A binder for this site on the rhodanese-like domain-containing protein from Butyricicoccus must accommodate two kinds of chemistry at once. The largely helical surface mixes tyrosine rings and aliphatic side chains, which can be buried, with arginines and glutamates, which need water or a polar partner.

The target has the sequence: MQIYRKTTQQMMADTRDKLILDLRKNREFRLGTIPGAVHIYWEDLQNQMQELPKDKPIYMMCYTGETSDEFAQWMQEHGWEAYSIEDGYRGFYRWQITQE

The starting design is an 85-residue helical minibinder: SEEERMEREARRVIRLGRRRGESPREIFRAVIVNYVTMYLLPAGMSLSEIEEFLRFRGRRVAREVGLPESEAEEVLREILEILRD

Here is the predicted structure of the unmutated complex.
């Protein structure tokens, strides 16, 4: 099911008040992240799922998208509007550098 | 090749930064972060290998963006400190 996947372009086009989670390790986050993203390593997220808001969209990014796909799918089944960013940080970076 | 793609992307980062009015220091950092994040870490390079690569390639990038060598060294030091975590 692809309803839980969004491209970087789709995420950037979403103008609603949204939460962006960077699920990577701290050092990758410190090198550079998606503007406005909140850092939470995916292992820590497992213990804090109930703290995430259900009244706004949540976009999740990891390295390749596999871990964030699993989170997004599970969260949608449990009442969150949650998306995985296609191709993770590498997808975001490629989108960014190809801007006109 | 992978190296050709890496250098093509580096040139795009420079063009984008210039179009956005970013300083030479900001552009230099963005190029270095691109090398590290998109190529060097995914290739499994050690910190010492990354440092050697960046010190060699960074001189050329610093000249291209007009960043004095002392400032380029400062940026590299900051990034390498992050990587040591």
């Amino acid at each position: 099911m692809q309803i839980y996947r969004k491209t970087t372009q789709q995420m950037m086009a979403d103008t609603r008040d949204k939460l962006i989670l960077d699920l990577r390790k701290n050092r990758e986050f410190r090198l550079g992240t998606i503007p406005g993203a909140v850092h939470i390593y995916w292992e820590d997220l497992q213990n804090q799922m109930q703290e995430l808001p259900k009244d706004k969209p949540i976009y999740m990014m990891c390295y390749t998208g596999e871990t964030s796909d699993e989170f997004a799918q599970w969260m949608q089944e449990h009442g969150w509007e949650a998306y995985s960013i296609e191709d993770g940080y590498r997808g975001f970076y490629r989108w960014q550098i190809t801007q006109e | 090749s992978e190296e050709e793609r890496m250098e093509r992307e580096a040139r795009r980062v420079i063009r984008l930064g210039r179009r956005r009015g970013e300083s030479p220091r900001e552009i230099f950092r963005a190029v270095i972060v691109n090398y590290v994040t998109m190529y060097l870490l995914p290739a499994g390079m050690s910190l010492s290998e990354i440092e050697e690569f960046l010190r060699f390639r960074g001189r050329r990038v610093a000249r291209e963006v007009g960043l004095p060598e002392s400032e380029a060294e400062e940026v590299l030091r900051e990034i390498l400190e992050i990587l040591r975590d």

Every complex described here is a model, and every binding outcome is predicted from such models rather than measured.

At the start, the binder's helix 1 lies against target Tyr93, Ile97 and Glu100. Helix 2 meets Leu31 and the stretch from Tyr89 to Arg94, while helix 4 and the tail reach Arg27, Arg30 and Leu31.

The mutation L83F, in helix 4 of the binder, lowers predicted affinity. The backbone of Leu83 hydrogen-bonds to target Arg27. With phenylalanine, the complex cannot be placed reliably, so the contacts give no explanation.

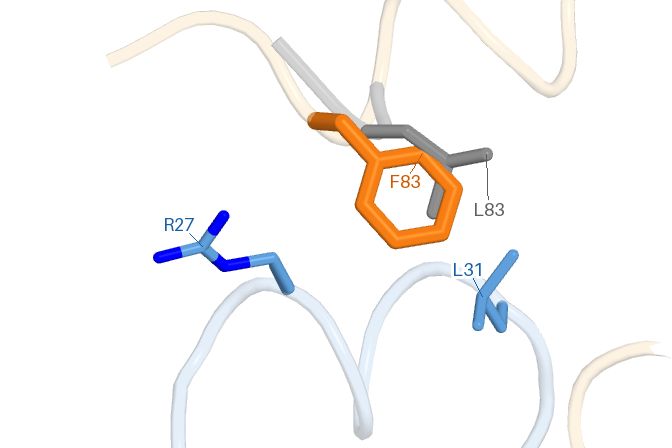
L83F beside target Arg27 and Leu31, with the old side chain in gray, the new one in orange and target residues in blue. Only one of the repeated predictions is pictured each time, with dashes for its possible hydrogen bonds; some don't hold up in repeat predictions, and the text doesn't count them.

With L83Q, computed binding goes down. Glutamine puts a polar amide where the leucine lies near target Arg27 and Leu31, but the model is again too uncertain to show what becomes of the hydrogen bond.

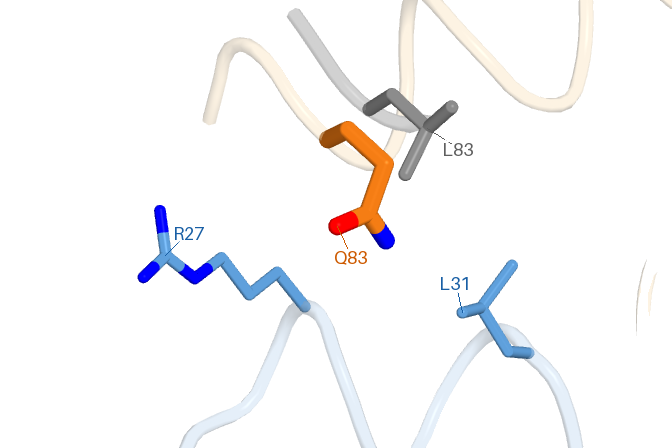
L83Q with target Arg27 and Leu31.

M38T, in helix 2, is predicted to be damaging. The binder's Met38 rests against target Arg90, Tyr93 and Arg94. A short, branched threonine probably cannot span all three, although no dependable arrangement emerges to confirm this.

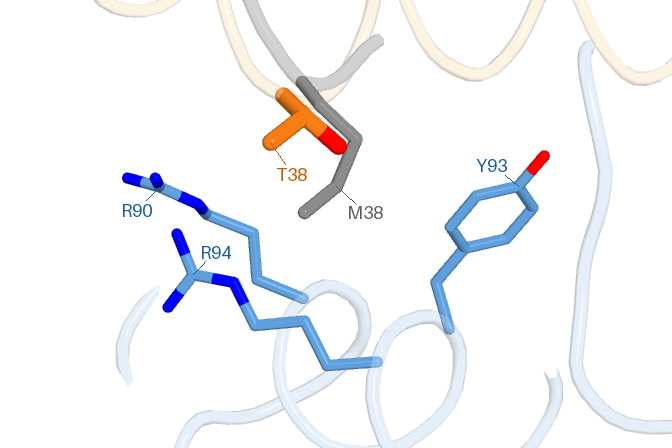
M38T with target Arg90, Tyr93 and Arg94.

N34G, also in helix 2, raises predicted affinity sharply. The binder's Asn34 lies against target Tyr93, whereas glycine only grazes the ring. Elsewhere, binder Glu9 gains contact with Tyr93 and a salt bridge to target Arg94, and binder Tyr39 hydrogen-bonds to the same arginine. Removing the side chain plausibly lets the surrounding helices settle around Tyr93, which would outweigh glycine's usual cost to helix stability. This mutant becomes the best design so far.

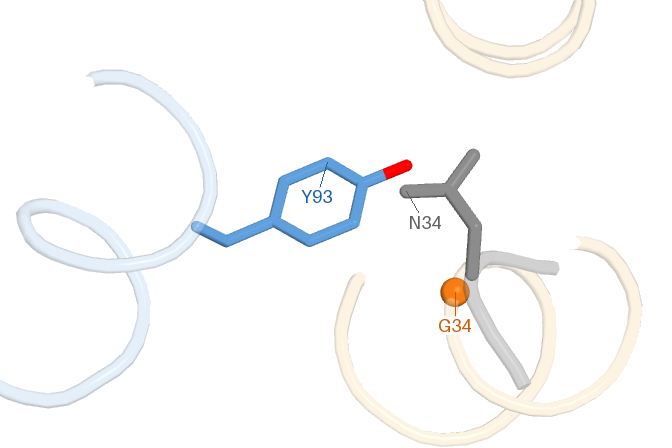
N34G with target Tyr93.

Y39Q scores below the N34G design in the predictions. Binder Tyr39 hydrogen-bonds to target Arg94, while glutamine finds no lasting partner. Binder Thr37 gains contact with target Tyr63, but binder Arg19 loses its bond to the Glu100 backbone. Glutamine can form hydrogen bonds too, so the tyrosine's reach and rigidity seem to matter.

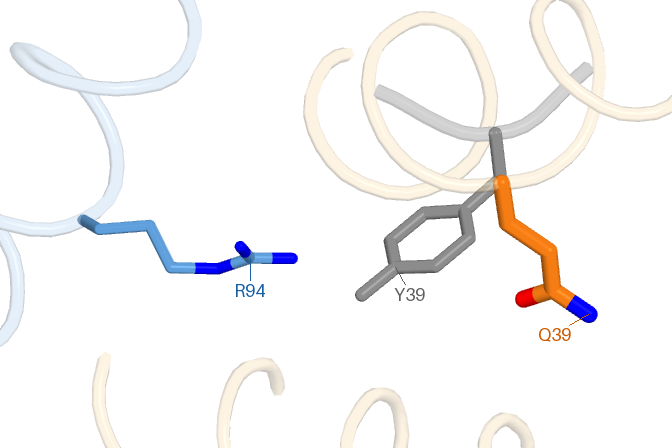
Y39Q with target Arg94.

Computed binding goes down with E9A, in helix 1. The binder's Glu9 lies against target Tyr93 and Ile97 and pairs with Arg94, whereas alanine retains only the Tyr93 contact. Binder Arg19 also lets go of target Glu100. The glutamate appears to do two jobs, packing with its methylene groups and offsetting a positive charge with its carboxylate.

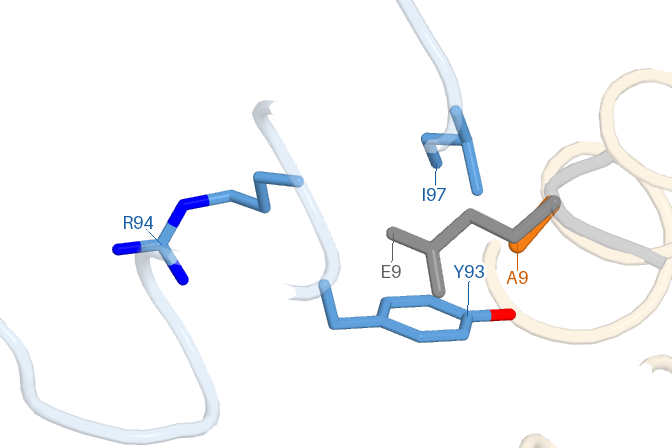
E9A with target Tyr93, Arg94 and Ile97.

R19H is predicted to be harmless. Binder Arg19, in helix 1, touches target Glu100 and hydrogen-bonds to its backbone, while histidine makes no persistent contact. Glu100 ends the target chain, where exposure and mobility may make such bonds worth little. The mutation is not carried forward.

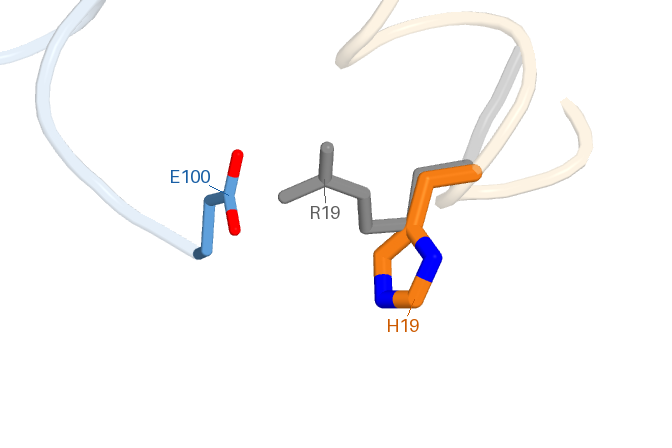
R19H with target Glu100.

R15K, one turn away, leaves predicted affinity essentially unchanged and is also set aside. Lysine keeps the charge of binder Arg15 but not its salt bridge with target Glu100, and binder Arg19 loses hold of that residue too. This again suggests that Glu100 contributes little.

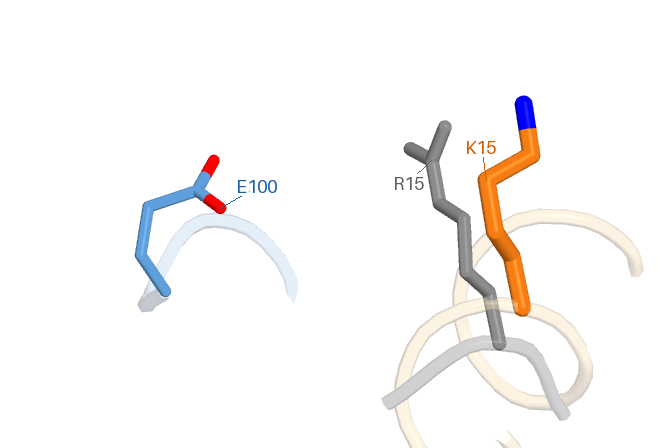
R15K with target Glu100.

R29L, in helix 2, is predicted to be tolerated. The hydrogen bond from binder Arg29 to the backbone of target Leu31 disappears, and leucine makes no regular contact. Binder Thr37 gains contact with Leu31 and a hydrogen bond to target Tyr89, while the Glu9 contact with Tyr93 and the Arg19 bond to Glu100 lapse. These changes may cancel, and Arg29 stays.

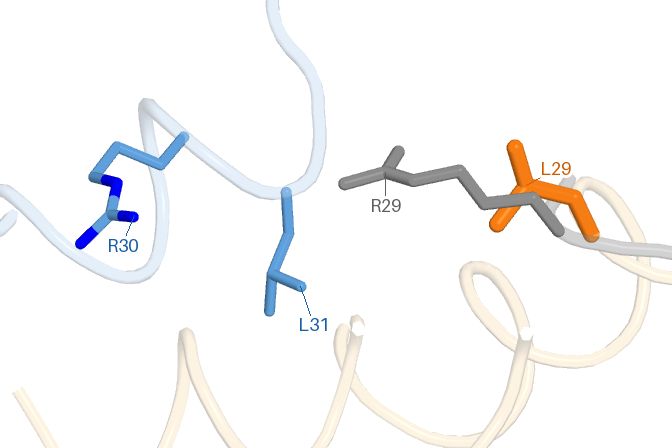
R29L with target Arg30 and Leu31.

With G34F, predicted affinity falls steeply. Phenylalanine lies against target Tyr93, which the binder's glycine only brushes. Binder Ala30 gains a backbone hydrogen bond to that tyrosine and Pro42 meets target Arg90, but binder Glu9 loses contact with Tyr93. Both asparagine and phenylalanine touch the ring, yet both fare much worse than glycine, which suggests that Tyr93 needs room here.

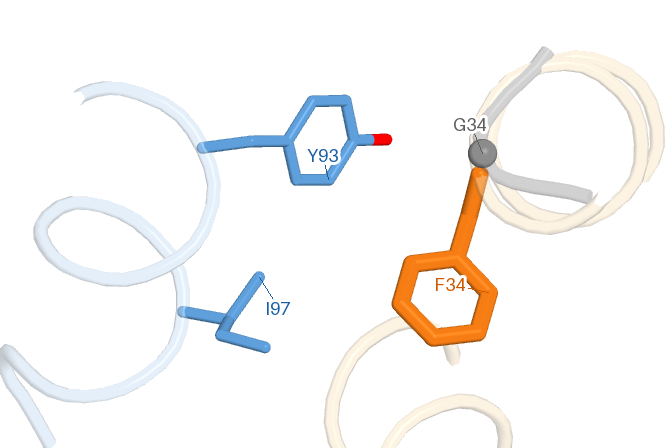
G34F with target Tyr93 and Ile97.

L83Q, now made on the N34G background, is predicted to be harmful. The bond from the backbone of binder Leu83 to target Arg27 gives way to one between glutamine and the arginine's backbone. A hydrogen bond alone is apparently not enough, perhaps because nearby target Leu31 suits a nonpolar neighbor.

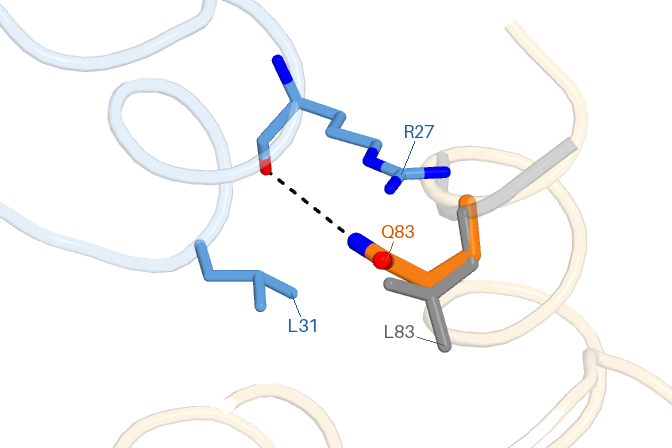
L83Q in the N34G design, with target Arg27 and Leu31.

E9R sends computed binding far down. Arginine at binder position 9 still touches target Ile97, but loses the glutamate's contact with Tyr93 and its salt bridge to Arg94. Binder Val33 also leaves target Leu31, and new contacts with target Arg30, Tyr93 and Gln99 do not compensate. The penalty exceeds that of alanine, as expected if a positive charge near Arg94 replaces attraction with repulsion.

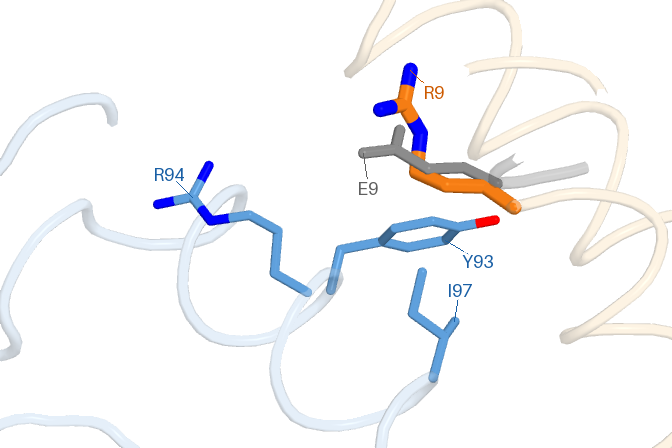
E9R with target Tyr93, Arg94 and Ile97.

L16R, in helix 1, scores level with the best design so far in the predictions. Binder Leu16 rests on target Ile97 and Glu100, whereas arginine lies along Gln96 and hydrogen-bonds to its backbone. Binder Val13 meets target Tyr93, and Arg19 shifts its backbone bond from Glu100 to Gln99. This edge seems to accept either chemistry, and the leucine is retained.

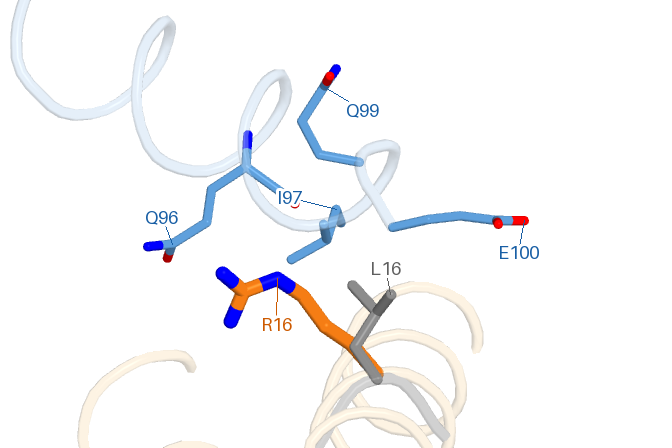
L16R with target Gln96, Ile97, Gln99 and Glu100.

T37L, in helix 2, is predicted to be advantageous. The binder's Thr37 touches target Tyr89 and makes a backbone hydrogen bond to Tyr63. Leucine gives up that bond but fits against target Glu28, Leu31 and Tyr89. Binder Ile79 and Leu83 also close onto Leu31, while Arg19 releases Glu100. The larger nonpolar side chain probably completes a hydrophobic cluster joining helices 2 and 4 to the target. The best design so far now carries both N34G and T37L.

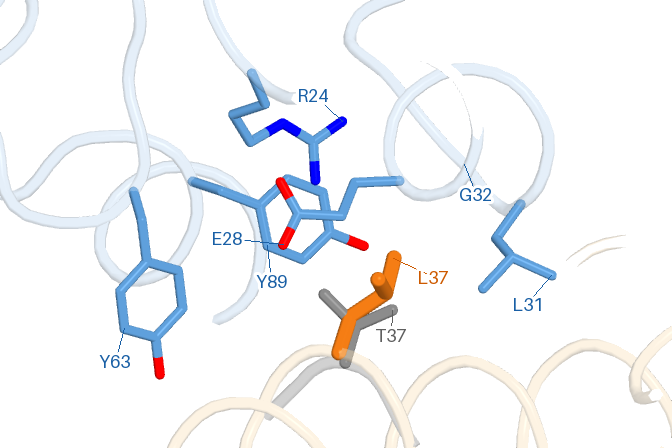
T37L with target Arg24, Glu28, Leu31, Gly32, Tyr63 and Tyr89.

Predicted affinity falls when L41F is added to that design. Binder Leu41, in helix 2, only skims target Arg27 and Glu28, while phenylalanine presses on both and on Tyr63. Binder Arg12, Arg15 and Leu16 gain contacts with target Glu100, but Pro42 loses Tyr63. The ring may displace the proline or crowd the charged pair, although the contacts do not settle the cause.

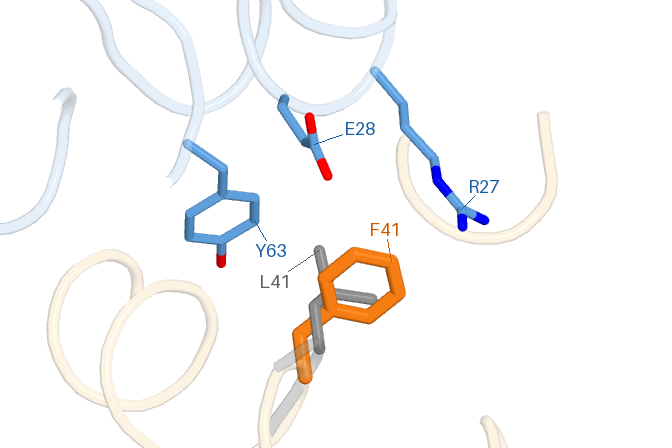
L41F with target Arg27, Glu28 and Tyr63.

L83I leaves computed binding about where it is and is not adopted. Isoleucine preserves the binder's backbone hydrogen bond to target Arg27, though it loses the leucine's contact with Leu31. Given the results for phenylalanine and glutamine on earlier backgrounds, a medium-sized aliphatic residue seems to matter more than that particular contact.

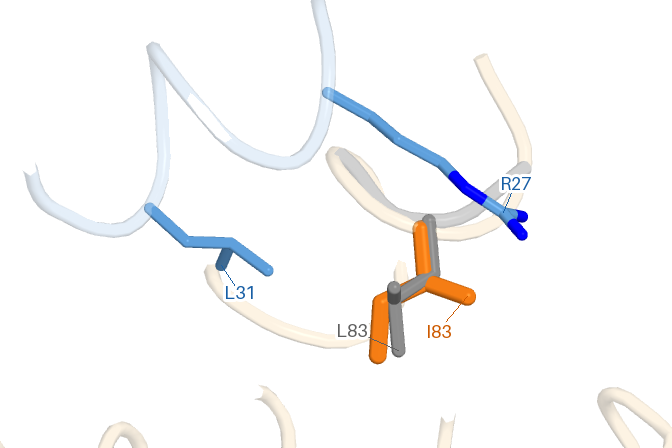
L83I with target Arg27 and Leu31.

D85N, at the binder's C-terminus, is predicted to be neutral. Asp85 lies against target Arg30 and forms a salt bridge with it, whereas asparagine scarcely reaches it. An exposed ion pair competes with water, which may explain why its loss costs so little. The aspartate remains.

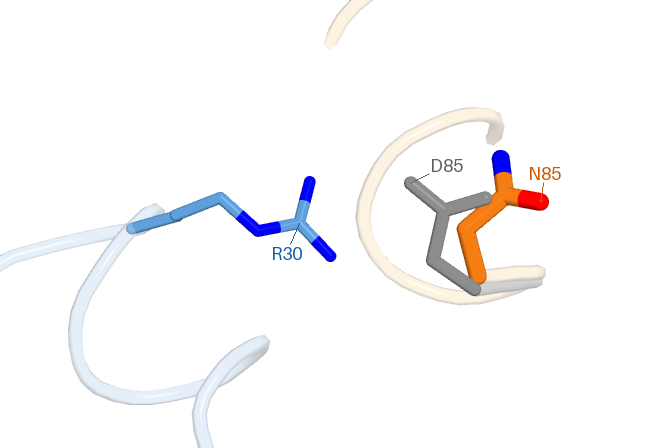
D85N with target Arg30.

The best design overall carries N34G and T37L. It has a confidently modeled interface and a predicted affinity far above that of the starting design.

Its sequence is: SEEERMEREARRVIRLGRRRGESPREIFRAVIVGYVLMYLLPAGMSLSEIEEFLRFRGRRVAREVGLPESEAEEVLREILEILRD

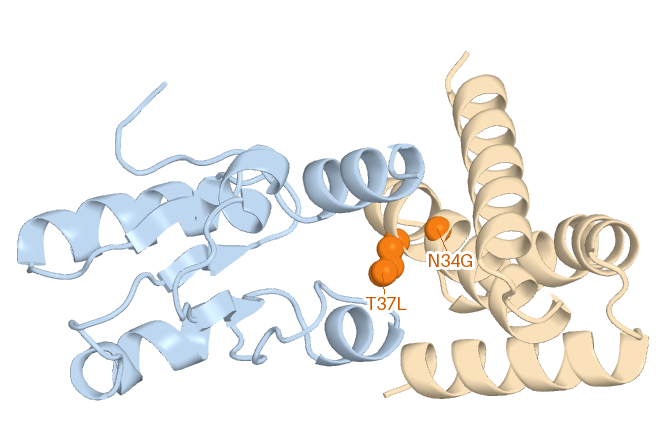
The whole final complex, with the target in pale blue, the binder in pale orange and the side chains that differ from the start as orange spheres.

For this target, the predictions favor a binder that fits closely around two patches. At the patch formed by target Tyr93 and Arg94, they favor glycine at binder position 34 to leave room, a long methionine at 38, and glutamate at 9 and tyrosine at 39 to engage the arginine. At the patch formed by target Leu31 and Tyr89, they favor leucine at binder position 37, supported in the model by Val33, Ile79, Ile82 and a leucine or isoleucine at 83. Individual polar contacts from binder positions 15, 19, 29 and 85 appear dispensable, and position 16 accepts either leucine or arginine. The predictions argue most strongly against bulk at binder position 34 and positive charge at 9. They also disfavor shortening the side chains at 9, 38 and 39, phenylalanine at 41 or 83, and glutamine at 83.